# Side-chain replacements in a nanobody against a RelE/ParE family toxin

The starting design is a 120-residue nanobody modelled against a bacterial RelE/ParE family toxin from a type II toxin-antitoxin system.

Target sequence: MQFSVRYAESLRAPPELLARAHEVLLDIAESLADVPATSGLWSAMRAGNAELNLGGWHFEYHVDHARHRIVVVGGKKLAGARTG

Starting nanobody: QVQLQESGGGLVQPGGSLRLSCAASGFTFSNYFMYWVRQAPEKGLEWVSTIDPPGGKTYYKDSVKGRFTVSRDNAKNTLYLQMNSLKPEDAAQYYCAALQAEGGLNKIYRGQGTQVTVSS

Residues are numbered sequentially along each chain, not by an antibody scheme. The nanobody uses both its framework and its binding loops (CDRs). Framework residues V37, L45 and W47 lie along the target's helix and loop from D27 to P36, and R110 forms a salt bridge with target D27. In CDR1, F33 meets target G40 and L41, while Y35 meets S31, L32 and L41. CDR2 contributes Y59, against target S39. CDR3 covers the target's helical I28, L41, A44 and M45, and pairs backbone to backbone with target N49 and E51.

All structures and outcomes here are computed rather than measured, with binding changes reflecting how a structure prediction rates each mutant's interface. Each mutant is made from the running best and compared with it.

## F33→I

In CDR1, F33 rests against target G40 and L41. With isoleucine here, computed binding goes down. The mutant cannot be placed reliably, but a branched chain may cover the surface over the glycine less well than a flat ring.

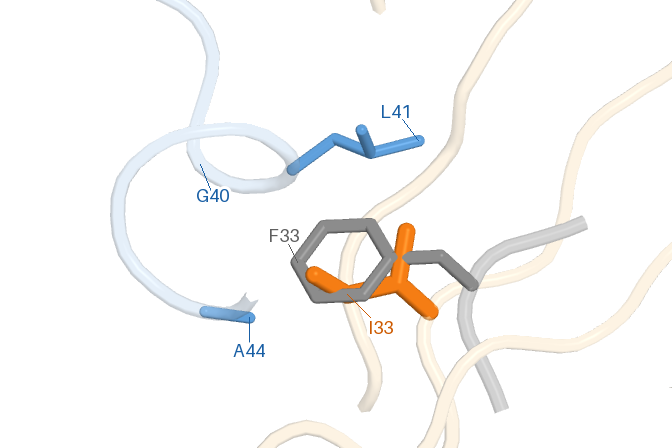
F33→I near target G40, L41 and A44, with the old side chain gray, the new one orange and target residues blue. These views use one predicted model apiece and draw its polar contacts as dashes; the discussion ignores those that don't recur across predictions.

## L99→D

CDR3 residue L99 touches target L41 and M45. Aspartate is predicted to be severely damaging. No dependable binding arrangement emerges, probably because burying a charge against two hydrophobic side chains is costly.

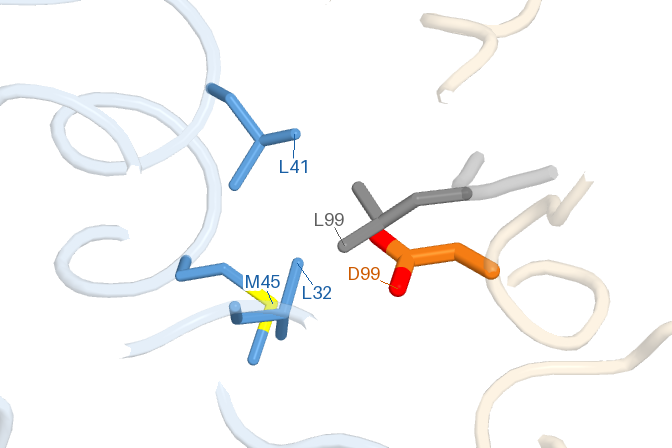
L99→D, laid onto the earlier design's pose, with target L32, L41 and M45.

## L99→V

The same leucine, against target L41 and M45, now becomes the shorter valine. This mutant comes out ahead in the prediction and becomes the running best. V99 keeps the M45 contact, suggesting that a compact hydrophobic group fits this patch more comfortably.

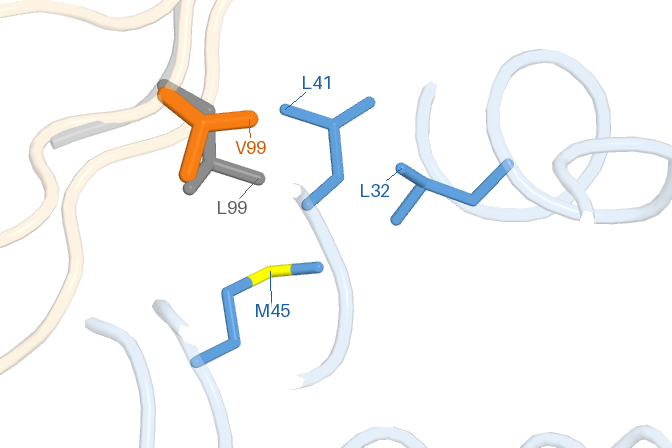
L99→V beside target L32, L41 and M45.

## K107→D

In the running best, K107 of CDR3 lies against target E51 and forms a salt bridge with it. The calculation strongly disfavors aspartate. The mutant's contacts are uncertain, but reversing the charge would plausibly turn attraction to E51 into repulsion.

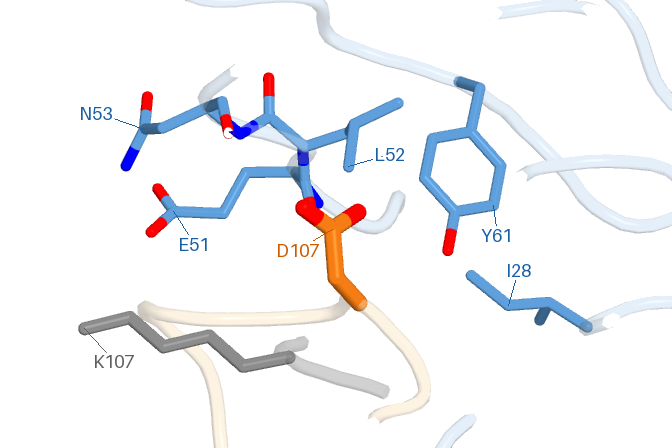
K107→D, overlaid on the earlier pose, with target I28, E51, L52, N53 and Y61.

## N106→P

N106 in CDR3 touches target M45 and A50, hydrogen-bonds to the G48 backbone, and pairs its own backbone with N49 and E51. Proline is expected to hurt. P106 contacts G48, N49 and A50 but keeps only the E51 hydrogen bond, and binder L105 loses touch with E51. Proline has no backbone NH, which likely explains the incomplete pairing.

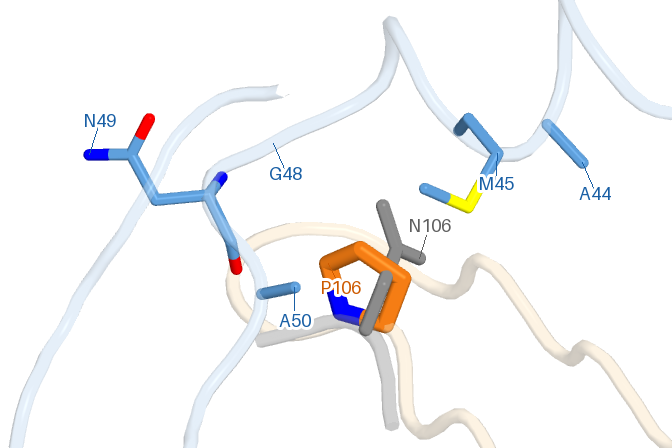
N106→P with target A44, M45, G48, N49 and A50.

## P54→G

P54 in CDR2 has no consistent contact with the target. Computed binding goes up with glycine, which joins V99 in the running best. G54 makes no consistent contact either, so contacts do not explain the gain. A less constrained loop is one possibility.

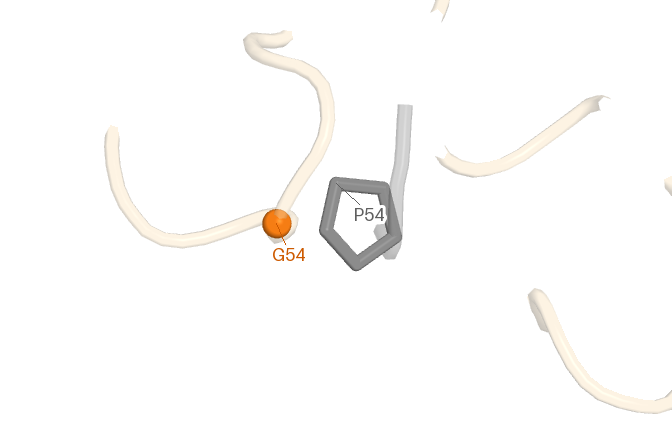
P54→G, with no target residue close enough to be drawn.

## Y59→L

Y59, also in CDR2, now leans on the target's loop residues P36 and S39. The leucine mutant falls far behind in the prediction. Its placement is unresolved, perhaps because leucine lacks the reach and flat face that tyrosine offers this loop.

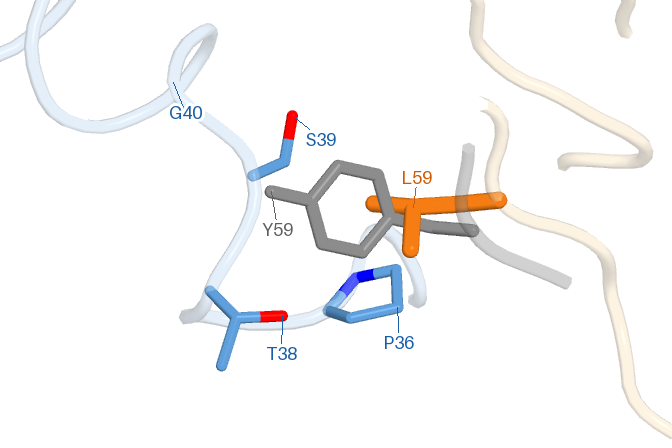
Y59→L near target P36, T38, S39 and G40.

## K107→F

In the current running best, K107 only grazes target E51. Phenylalanine sends computed binding sharply down. The complex has no trustworthy geometry, though a bulky, uncharged ring seems a poor neighbor for glutamate.

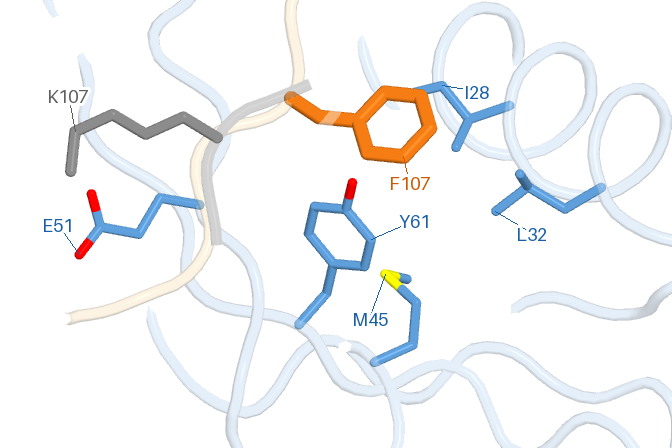
K107→F with target I28, L32, M45, E51 and Y61.

## K107→T

Small, polar threonine replaces the same lysine at the edge of target E51. The calculation disfavors it. T107 still brushes E51, but binder A101, N106 and I108 lose their packing against target A44, N49 and I28, respectively. Lysine may therefore help seat the surrounding loop.

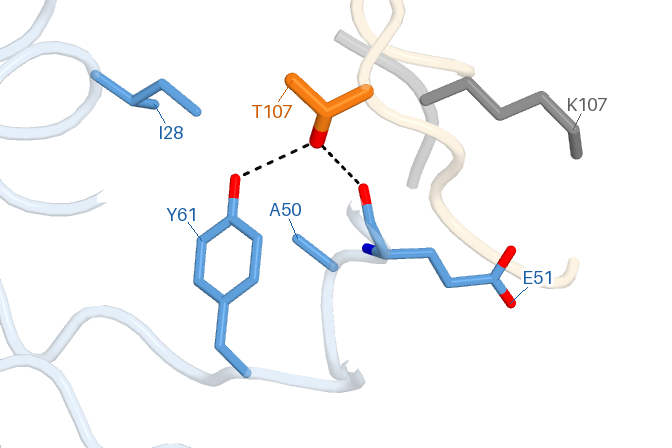
K107→T with target I28, A50, E51 and Y61.

## Y59→I

Isoleucine takes the place of the binder tyrosine lying against target P36 and S39. It is predicted to be highly damaging. As with leucine, no reliable placement results, which suggests that hydrophobicity alone cannot substitute for tyrosine's ring or hydroxyl.

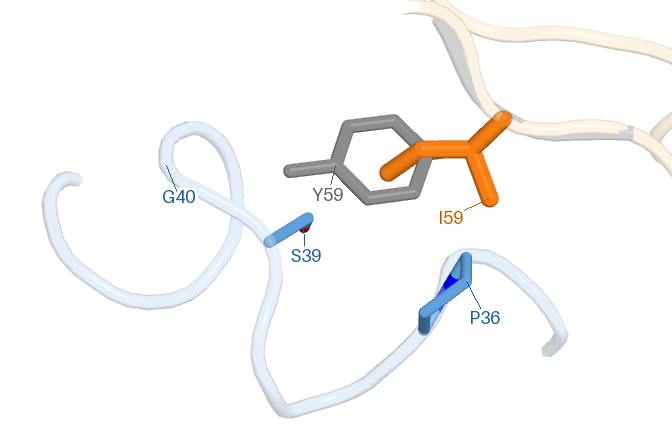
Y59→I, laid onto the earlier pose, with target P36, S39 and G40.

## I108→W

I108 of CDR3 nestles against target I28 and M45. Tryptophan is expected to hurt badly. The model cannot settle on a complex, and the likely cause is a double ring too large for the space between these helical residues.

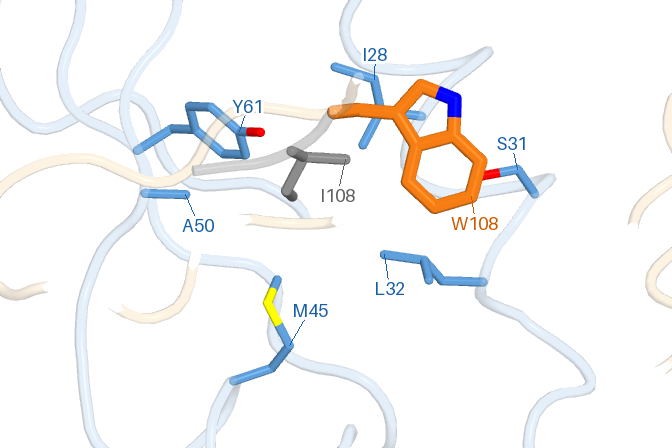
I108→W, overlaid on the earlier pose, with target I28, S31, L32, M45, A50 and Y61.

## N106→P alongside G54

With G54 in the binder, N106 touches target M45, N49 and A50 and retains its backbone bonds to N49 and E51. Proline here lowers computed binding steeply. P106 touches only A50, both backbone bonds disappear, and binder A101 leaves target A44. This again points to a need for intact backbone pairing.

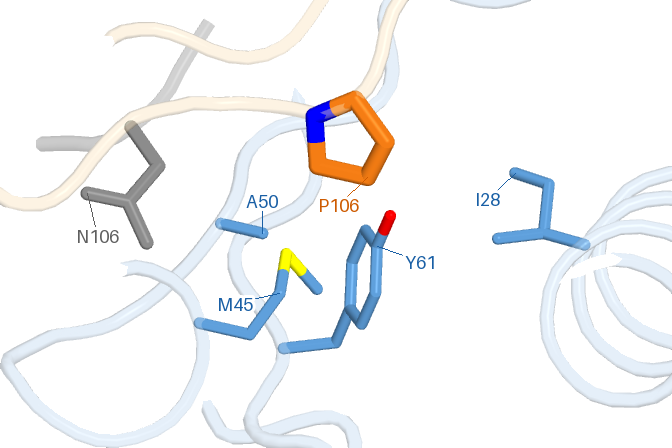
N106→P, with the old binder laid onto the new pose, near target I28, M45, A50 and Y61.

## V99→T

In the running best, V99 contacts both L41 and M45 of the target. Threonine, similar in shape, is strongly disfavored by the calculation. Its contacts cannot be assigned, but exchanging a methyl for a hydroxyl probably strands a polar group on a greasy patch.

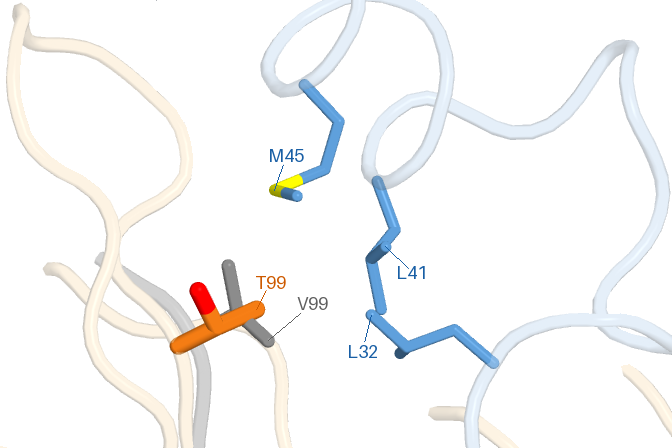
V99→T, laid onto the earlier pose, with target L32, L41 and M45.

## N106→R

Arginine replaces the binder asparagine that touches target M45, N49 and A50 and pairs with the N49 and E51 backbone. Computed binding rises substantially, and R106 is carried into the running best.

R106 preserves those interactions, lies against target A44 and hydrogen-bonds to its backbone. Binder K107 regains its salt bridge with E51, while Y35 and A101 lose contact with target L41 and A44, respectively. The long side chain likely adds an anchor on the helix while leaving the backbone pairing undisturbed.

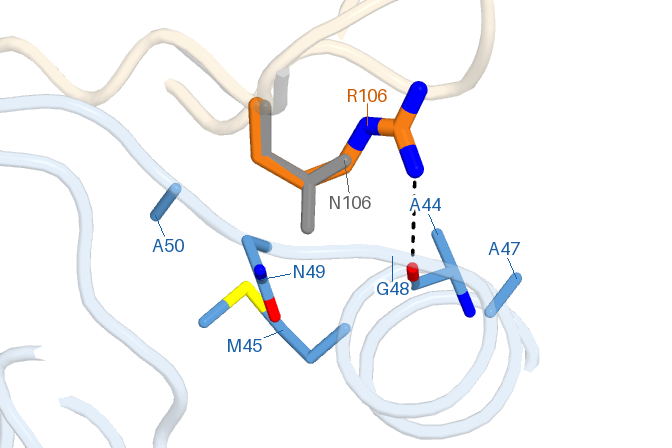
N106→R with target A44, M45, A47, G48, N49 and A50.

## R106→A

Alanine trims away most of the binder side chain that spans target A44, M45, N49 and A50. The mutant comes out far behind in the prediction. A106 keeps both backbone bonds but otherwise touches only A50, so arginine's advantage appears to lie in its side-chain contacts.

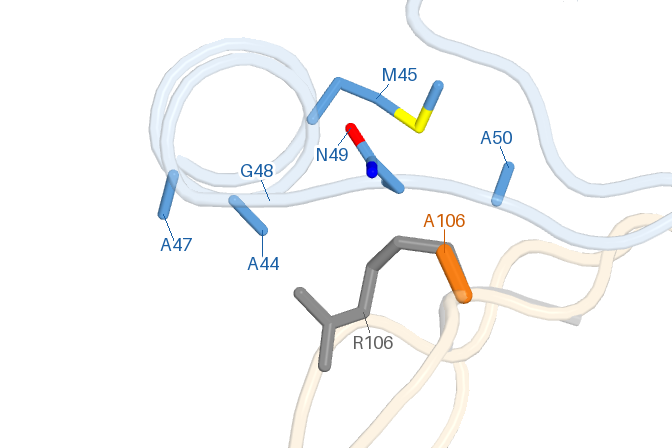
R106→A with target A44, M45, A47, G48, N49 and A50.

## F33→T

Binder F33 now covers target A44 as well as G40 and L41. Threonine causes a large drop in computed binding. The mutant's position is uncertain, plausibly because a short polar group leaves this helical face uncovered.

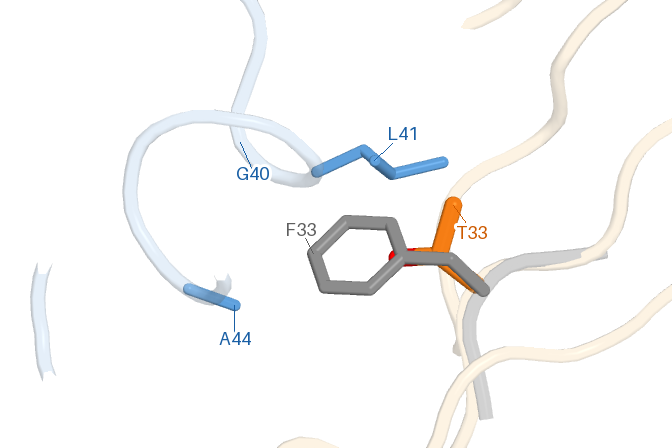
F33→T, overlaid on the earlier pose, with target G40, L41 and A44.

## F33→A

Alanine removes the same binder ring from target G40, L41 and A44 without adding a polar group. This is predicted to be very damaging. Again there is no convincing arrangement, suggesting that losing the ring is costly regardless of polarity.

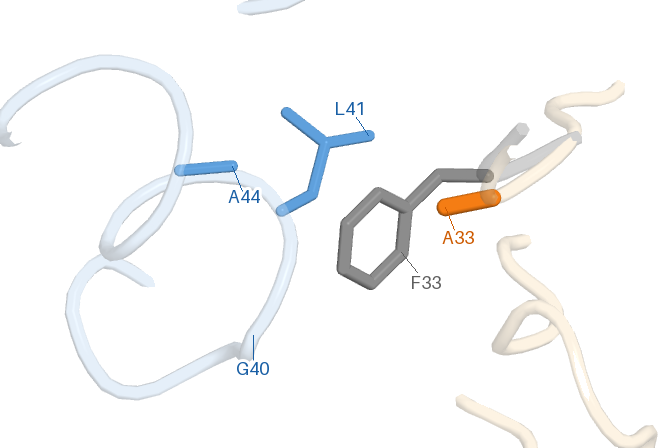
F33→A, laid onto the earlier pose, with target G40, L41 and A44.

## F33→Y

Tyrosine adds a hydroxyl to the binder ring over target G40, L41 and A44. It is predicted to be tolerated, with essentially no change, and the running best keeps F33. Y33 touches G40 and L41 and hydrogen-bonds to the G40 backbone but loses A44, while binder Y35 regains L41. These changes may cancel, with the shared ring doing most of the work.

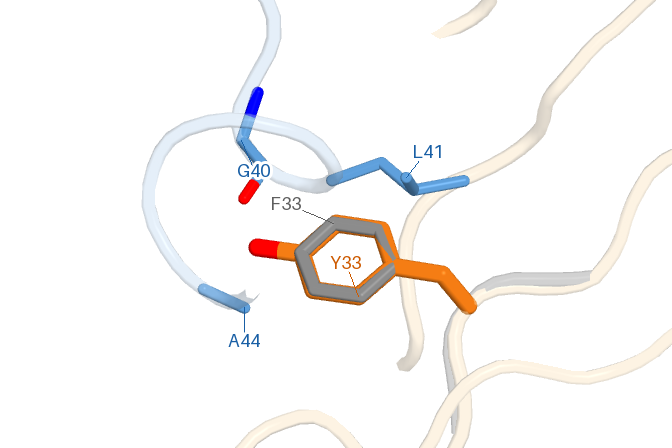
F33→Y with target G40, L41 and A44.

## P54→G/L99→V/N106→R

The best design overall carries P54→G/L99→V/N106→R. It comes out far ahead of the start in the prediction, and its interface is modelled with confidence.

Final nanobody: QVQLQESGGGLVQPGGSLRLSCAASGFTFSNYFMYWVRQAPEKGLEWVSTIDPGGGKTYYKDSVKGRFTVSRDNAKNTLYLQMNSLKPEDAAQYYCAAVQAEGGLRKIYRGQGTQVTVSS

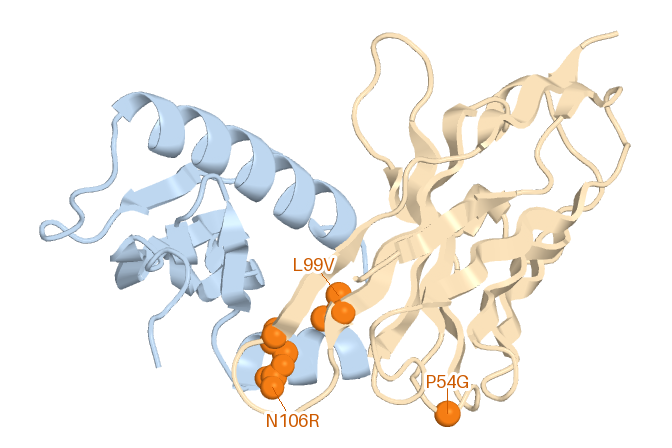
The whole final complex, with the target pale blue, the binder pale orange and the side chains that differ from the start as orange spheres.

## What this target wants from a binder

In CDR3, the predictions favor modestly sized hydrophobic side chains around target M45: valine at binder position 99 and isoleucine at 108. At 106 they favor arginine, which reaches target A44 while its backbone pairs with N49 and E51. Lysine at 107 complements target E51.

Elsewhere, they favor aromatic rings: phenylalanine or tyrosine at 33 over target G40 and L41, and tyrosine at 59 against P36 and S39. Glycine is preferred to proline at 54, apparently indirectly. Binder Y35, V37, L45, W47, L105 and R110 complete the modelled interface, although no replacements test them.

The calculations argue against polar groups at 99, tryptophan at 108, proline or alanine at 106, giving up the lysine at 107, and removing the ring at either 33 or 59.